The starting design was a 122-residue nanobody (VHH) with no well-defined seat on its target, a DUF2190 family protein from Gammaproteobacteria. All structures here were generated by a model, and the effects on binding were predicted from those interfaces, not measured.

Target sequence, possibly a single domain of the protein: MAKNYVSTGSQHTFVAPAGGVTSGKPVKIGALTVVPLESAAAGEEFSGALGGVWLLPCDTALTLGAAVKWDGAKLVADTTKDADDFGKLLSGGASGYAEALIVQ

Starting nanobody: QVQLQESGGGLVQAGGSLRLSCAASGSISSISVMGWYRQAPGKEREFVATISSFGLPNYADSVKGRFTISRDNAKNTVYLQMNSLKPEDTAVYYCAVLEPSGGGPRRIKQYWGQGTQVTVSS

The predicted pose of the binder on its target:
């Protein structure tokens, strides 16, 4: 039995960066893609998801399976400059929203 | 079942303003997205604006800066403030609720209202 197990790694407690975090709005913490499960002011602790599938605003041209980044407001093509890595689409974005899987 | 009731449409002169409202009744997910789409005669329905239950908006480029979407989660109601209206904004405006698929292979679930006519005269 491994004695160094801590958690599944599906969630973790973080300190909110400058500007704080908003529940459900992706944030980058270092190299990590995090979706806050709660809102928090800068310097406060919050629980964040490190995986899972999230319903997020999305460029309407993107389709199932596309690699995507987060530009601060919506999921965009992975070729977009100055956007944060996010993951891959599990639905198309034609409606203006998509289901997206976090891929670290 | 989700039922959607739009209101606030009408006739307005170019440069004017209108405010659309849409109330959702029935069972909707707390993580649902509410939004507005429009269809002009002879054109396909197009995305206008959406907002998550967390207040995260998305706008079509053609309306950004002129339209503002907001929602009241307690009332399951979404609003679209339309300013600086142009004749090109003339369309039937549809309220929609978008819900997650629940992890299945199908697309996002979509529920639609009956539409409200917005006509912008020059």
């Amino acid at each position: 039995m491994a004695k160094n197990y801590v958690s599944t790694g599906s969630q973790h407690t973080f300190v909110a960066p400058a500007g704080g975090v908003t529940s459900g709005k992706p944030v980058k913490i270092g190299a990590l893609t995090v979706v806050p499960l709660e809102s928090a002011a800068a310097g406060e602790e919050f629980s964040g998801a490190l995986g899972g599938v999230w319903l997020l605003p999305c460029d309407t041209a993107l389709t199932l399976g596309a690699a995507v980044k987060w530009d601060g407001a919506k999921l965009v093509a992975d070729t977009t400059k100055d956007a944060d890595d996010f993951g891959k689409l599990l639905s198309g974005g034609a409606s203006g929203y998509a289901e997206a899987l976090i891929v670290q | 079942q989700v039922q959607l009731q739009e209101s606030g449409g009408g006739l307005v002169q170019a440069g004017g303003s209108l405010r659309l409202s849409c109330a959702a009744s029935g069972s909707i997910s707390s993580i649902s997205v509410m939004g507005w789409y429009r269809q002009a005669p002879g054109k396909e329905r197009e995305f206008v604006a959406t907002i998550s239950s967390f207040g995260l908006p998305n706008y079509a480029d053609s309306v950004k800066g002129r339209f503002t979407i907001s929602r009241d989660n307690a009332k399951n109601t979404v609003y679209l403030q339309m300013n600086s209206l142009k004749p090109e904004d003339t369309a039937v405006y549809y309220c929609a609720v978008l819900e997650p698929s629940g992890g299945g292979p199908r697309r996002i679930k979509q529920y639609w209202g009956q539409g409200t006519q917005v006509t912008v005269s020059s």

Residues are numbered sequentially along each chain, not by an antibody scheme. In each round, a script made substitutions in the current lead, which at first was the starting design.

Round 1 tried V33->T/F54->L, and the model rated the result less likely to bind. The pair put a hydroxyl in place of a methyl in CDR1 and removed an aromatic ring from CDR2. Neither design could be placed reliably on the target, so the drop could not be traced to a contact or to either substitution.

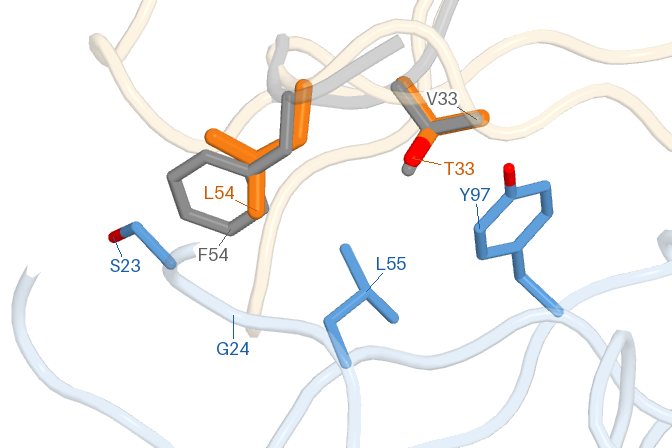
V33->T/F54->L, with the old side chains in gray, the new ones in orange, and target residues S23, G24, L55 and Y97 in blue. Only one of the repeated predictions is pictured each time, with dashes for its possible hydrogen bonds; the text counts only contacts that most of the models share.

In round 2, V33->R also lowered the predicted chance of binding. A small hydrophobic side chain became long and positively charged, and the pose stayed unresolved. Both polar replacements at this position had appeared in poorer designs, which hinted at a preference for a nonpolar residue.

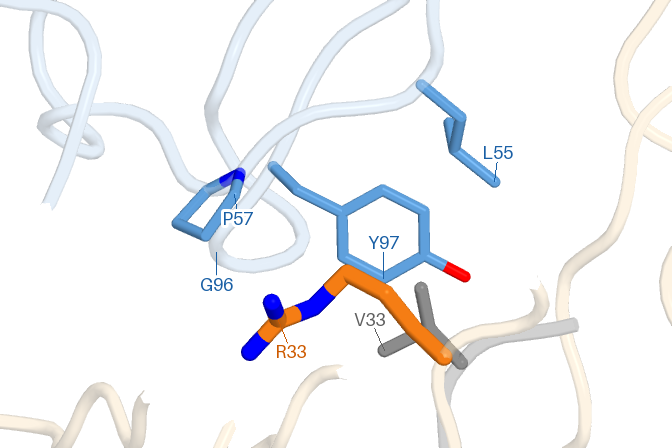
V33->R beside target L55, P57, G96 and Y97.

I108->V, in round 3, left the nanobody about as likely to bind, by the model. It shortened a CDR3 side chain by one carbon while keeping it branched and hydrophobic, and no definite pose emerged.

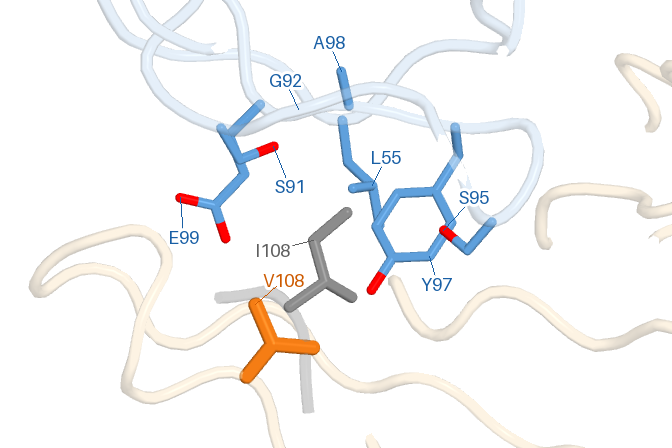
I108->V with nearby target residues, including L55, Y97 and E99.

Round 4 brought G102->K, with little change in the modelled likelihood of binding. Lysine added a positive charge to CDR3 and took away some of glycine's backbone freedom, but the nanobody's placement remained uncertain.

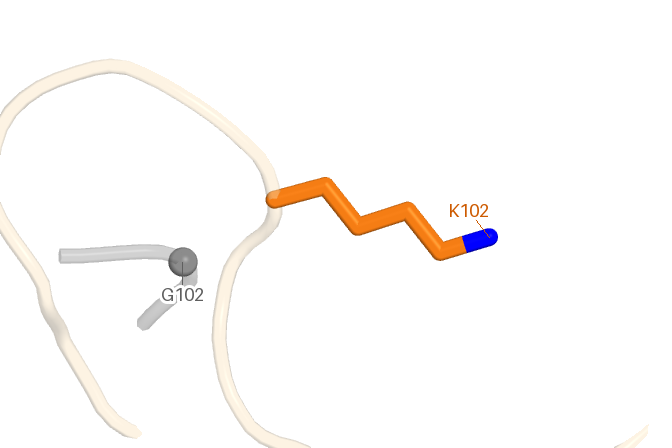
G102->K, with no target residue close enough to be drawn.

With T50->Y/N58->R in round 5, the model judged binding less likely. Both CDR2 positions received much larger side chains, one aromatic and one charged. The added bulk may have been unwelcome, though there was no dependable pose against which to check that idea.

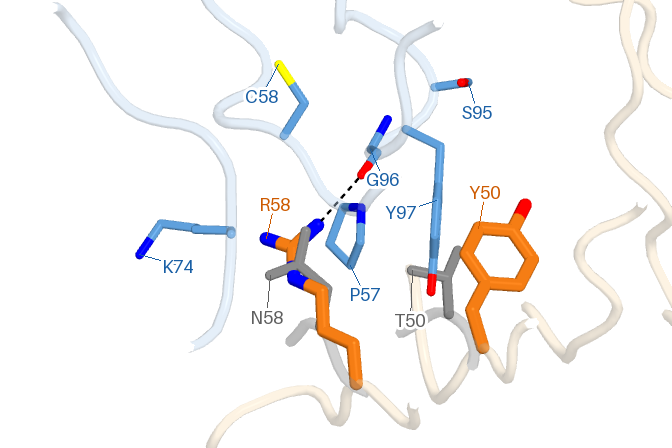
T50->Y/N58->R near target P57, C58, K74, S95, G96 and Y97.

Round 6 tested S101->R, and the predicted odds of binding hardly moved. The new CDR3 arginine only grazed target E99. Although their charges are complementary, they formed no salt bridge.

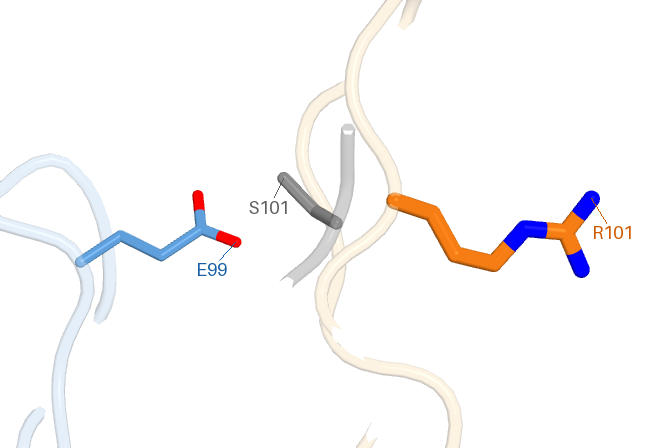
S101->R beside target E99.

S101->G in round 7 was likewise neutral in the model. Removing the side chain should have made the loop more flexible, and it left the pose undetermined. Neither enlarging nor shrinking this residue had made a difference.

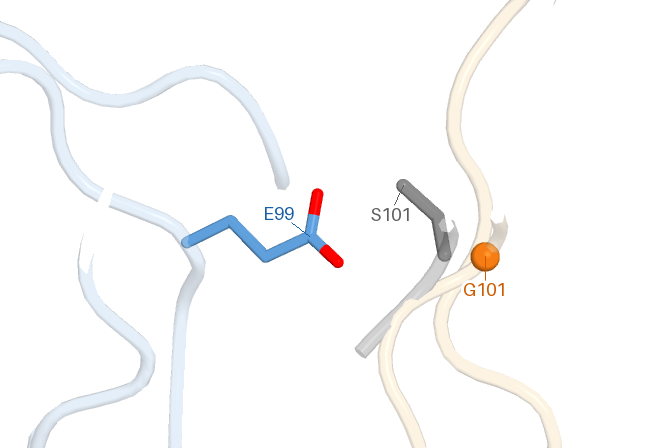
S101->G beside target E99.

Round 8 made N58->P, giving a design predicted to be less likely to bind. Proline restricts the backbone and lacks asparagine's hydrogen-bonding amide. Either difference could have hurt CDR2, but there were no reliable contacts to compare. The starting design remained the current lead.

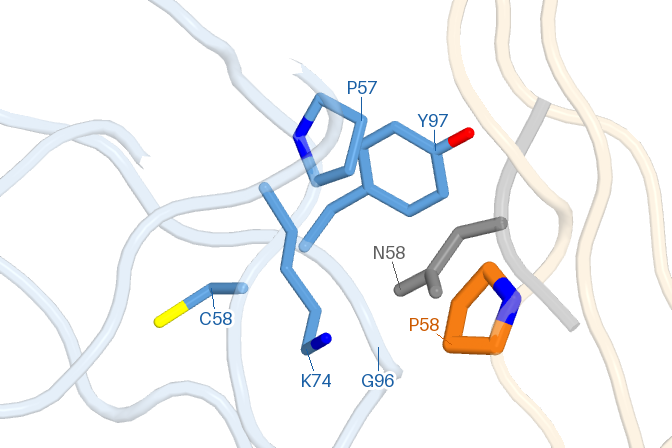
N58->P near target P57, C58, K74, G96 and Y97.

In round 9, T50->V made the nanobody far more likely to bind, by the model, and this variant became the current lead. It adopted a defined pose, with V50 in CDR2 resting against target G96 and Y97. Valine has nearly the same shape as threonine, with a methyl in place of the hydroxyl. The gain therefore probably came from removing a polar group that would be costly to bury against a glycine and a tyrosine ring.

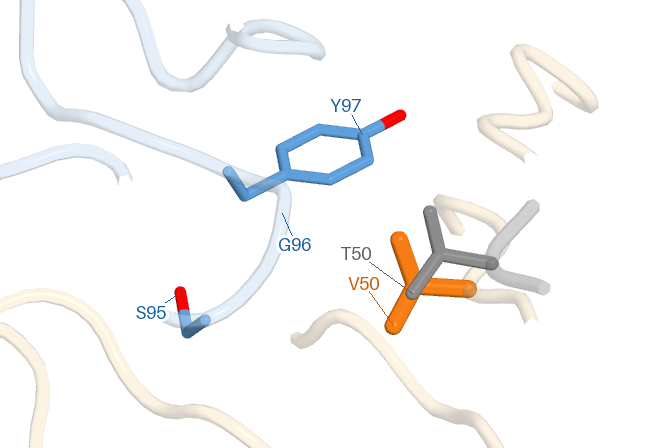
T50->V with target S95, G96 and Y97.

Round 10 tried L56->I, which reduced the modelled likelihood of binding and was not kept. The CDR2 leucine had lain against target K25 and P57, with a backbone hydrogen bond to target Y97. Isoleucine met target A73 instead, in a shifted pose. Binder S52 lost its hydrogen bond to target Y97 and binder N58 left target P57, while binder F47 picked up target S95 and binder F54 reached target G24 and K25. Isoleucine branches closer to the backbone, and that shape may have fitted the leucine's site poorly.

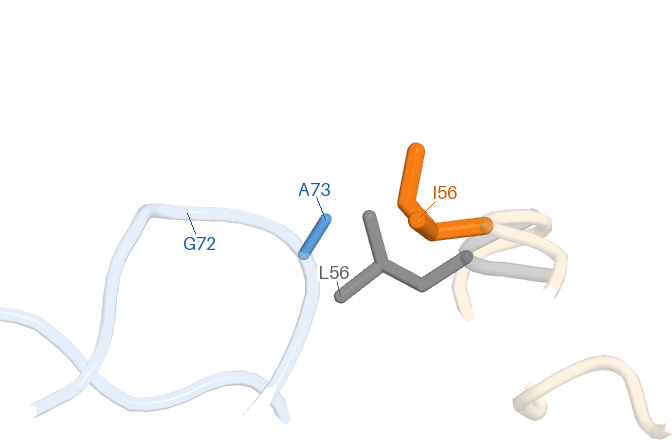
L56->I near target G72 and A73, with the old binder laid onto the new pose.

After R107->L in round 11, the model found binding about equally likely, so the current lead stood. Arginine and leucine both leaned on target S91, suggesting that this CDR3 contact did not depend on charge.

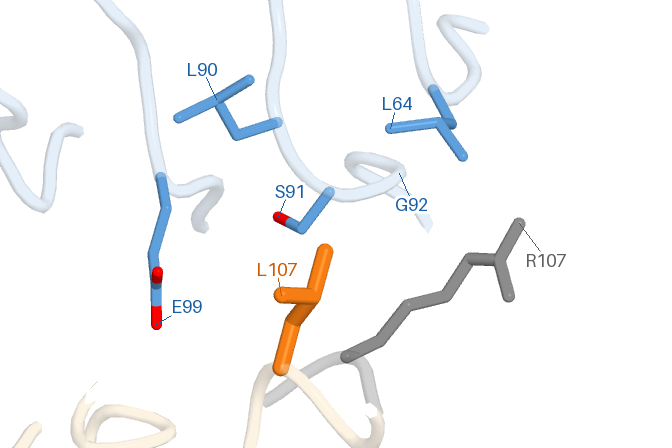
R107->L with target L64, L90, S91, G92 and E99.

Round 12 combined S52->I/P57->Q, raising the predicted chance of binding, and both CDR2 substitutions were carried forward. Serine had packed and hydrogen-bonded with target Y97, whereas isoleucine settled against target L56 and P57, a nonpolar surface suited to its side chain. Binder residue 57 only brushed target P57 and A73, before and after.

The rest of the interface adjusted as well. Binder F47, F54 and L98 gained packing with target S95, S23 and Y97, respectively. Binder V50 eased away from target G96 and Y97, and binder L56 lost its backbone hydrogen bond. The new packing apparently outweighed these losses, though the two substitutions were not tested apart.

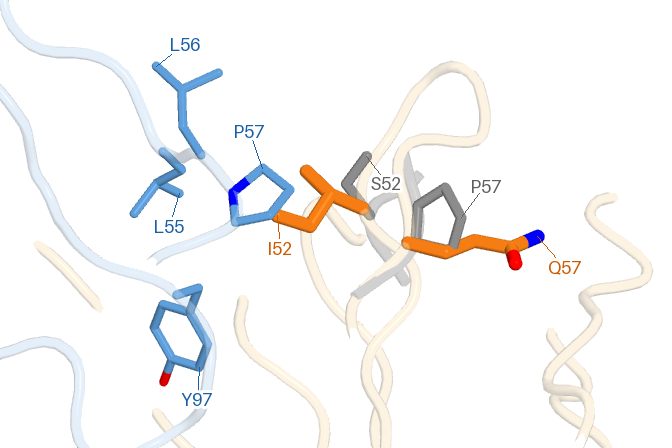
S52->I/P57->Q with target L55, L56, P57 and Y97.

V50->T/I52->T, in round 13, was far less likely to bind, according to the model, and was discarded. Binder V50 had been in light contact with target S95, G96 and Y97, and binder I52 had covered target L56 and P57. With threonine at both positions, the nanobody no longer had a definite pose. This fitted the nonpolar preference inferred in round 9, without showing how much each substitution cost.

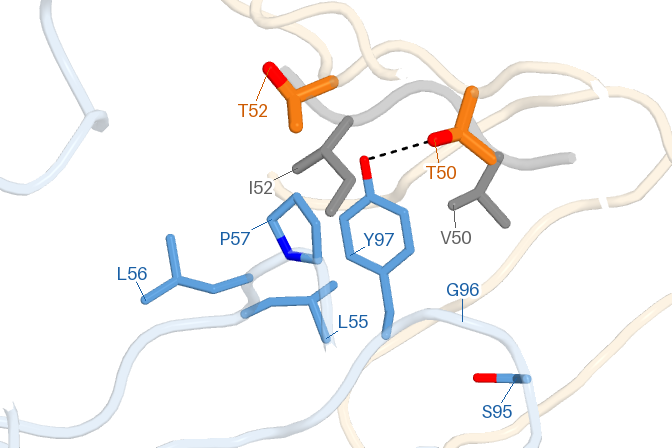
V50->T/I52->T with target L55, L56, P57, S95, G96 and Y97.

Round 14 introduced P100->V, which the model rated more likely to bind, making it the current lead. Both proline and valine merely skimmed target L55, so the contacts did not explain the gain. Releasing proline's constraint on the CDR3 backbone was one possible cause.

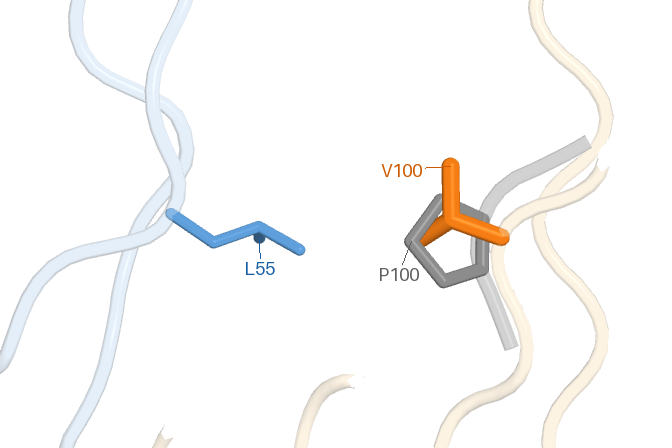
P100->V beside target L55.

In round 15, L98->I/R106->K left the predicted likelihood of binding about the same and was not adopted. In CDR3, L98 had touched target L55 and Y97, and isoleucine kept only Y97. Binder R106 had formed a salt bridge with target E99, while lysine found no lasting partner. Neither lost contact seemed essential.

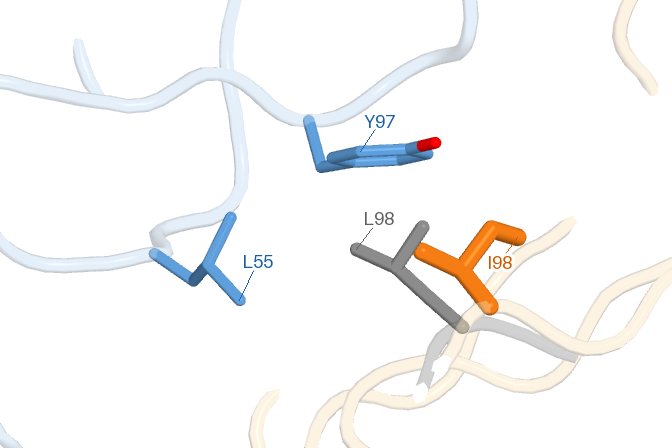
L98->I with target L55 and Y97.

Q110->N followed in round 16 and made binding neither more nor less likely, by the model. Both amide side chains sat at the fringe of target Y97, so shortening this CDR3 residue had little to disturb. Glutamine stayed.

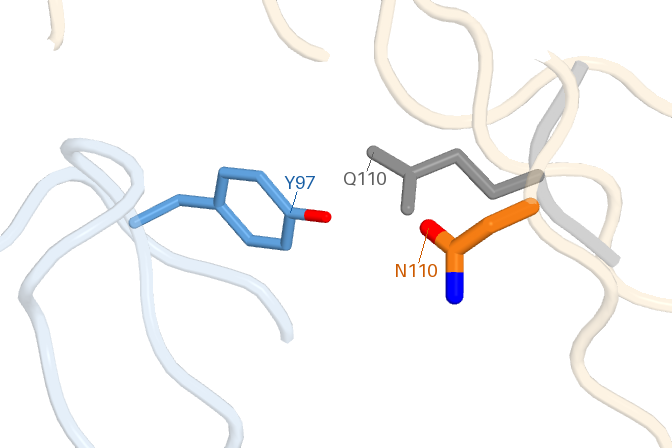
Q110->N beside target Y97.

For F54->Y in round 17, the prediction was level with the current lead, which was retained. Either CDR2 ring rested on target S23, and the added hydroxyl brought no new contact.

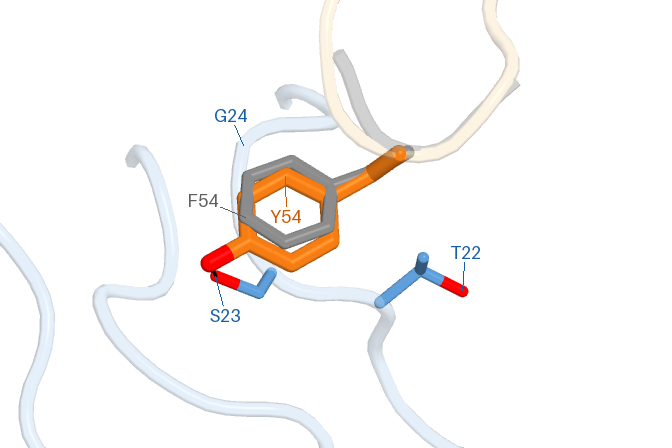
F54->Y with target T22, S23 and G24.

Round 18 paired F54->H/R106->E, with no real shift in the modelled odds of binding, and the current lead again stood. Histidine preserved the ring contact with target S23. Glutamate reversed the charge at binder position 106, giving up the salt bridge to target E99 and making no stable contact of its own. As in round 15, that bridge appeared dispensable.

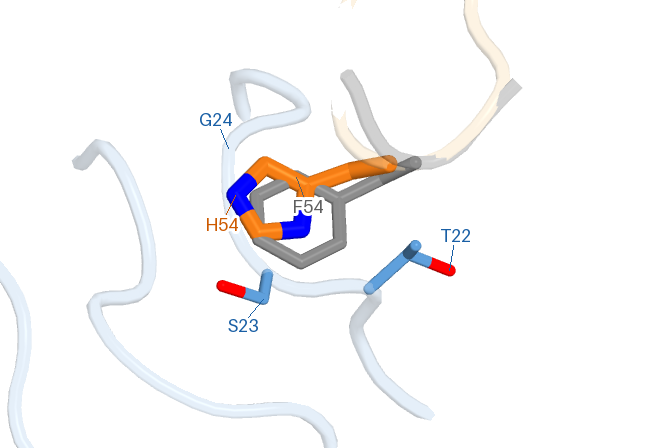
F54->H with target T22, S23 and G24.

Round 19 tried L56->I/N58->A, and the model found this design far less likely to bind. Binder L56 had fitted against target K25, P57 and W70; isoleucine kept the first two but exchanged W70 for G24. Binder N58 had hydrogen-bonded to the backbone of target C58 and G96, which alanine could not do, although it still touched target P57. Binder F47 also came away from target S95. Losing the tryptophan contact and the hydrogen bonds plausibly explained the drop, but their shares could not be separated.

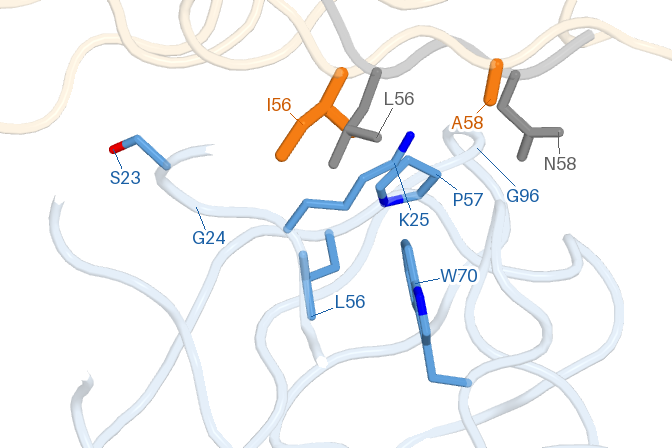
L56->I/N58->A with nearby target residues, including G24, K25, P57, W70 and G96.

The best design overall came from round 14 and carried T50->V/S52->I/P57->Q/P100->V. By the model, it was far more likely to bind than the starting nanobody, and its interface was predicted with confidence.

Final nanobody: QVQLQESGGGLVQAGGSLRLSCAASGSISSISVMGWYRQAPGKEREFVAVIISFGLQNYADSVKGRFTISRDNAKNTVYLQMNSLKPEDTAVYYCAVLEVSGGGPRRIKQYWGQGTQVTVSS

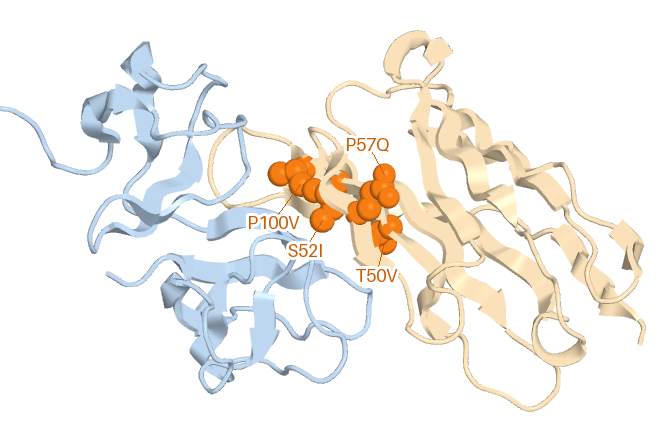
The whole final complex, with the target in pale blue, the binder in pale orange, and the side chains that differ from the start as orange spheres.

Against this target, the predictions favored an interface centered on a largely hydrophobic CDR2. That meant valine at binder position 50, isoleucine at 52 over target L56 and P57, and leucine at 56 against target K25, P57 and W70. An asparagine at binder position 58 supplied hydrogen bonds to the target backbone. Around this core, binder V33 and L98 covered target Y97, while framework Y37 and F47, which were never varied, held the target loop at S95. Valine was preferred to proline at binder position 100.

The predictions tolerated different rings at binder position 54 and changes of charge at 106 and 107. They argued against polar replacements at 33 and 50 and against isoleucine at 56. Small polar residues at 52 were also disfavored, on the evidence of paired substitutions, as was every design that gave up N58.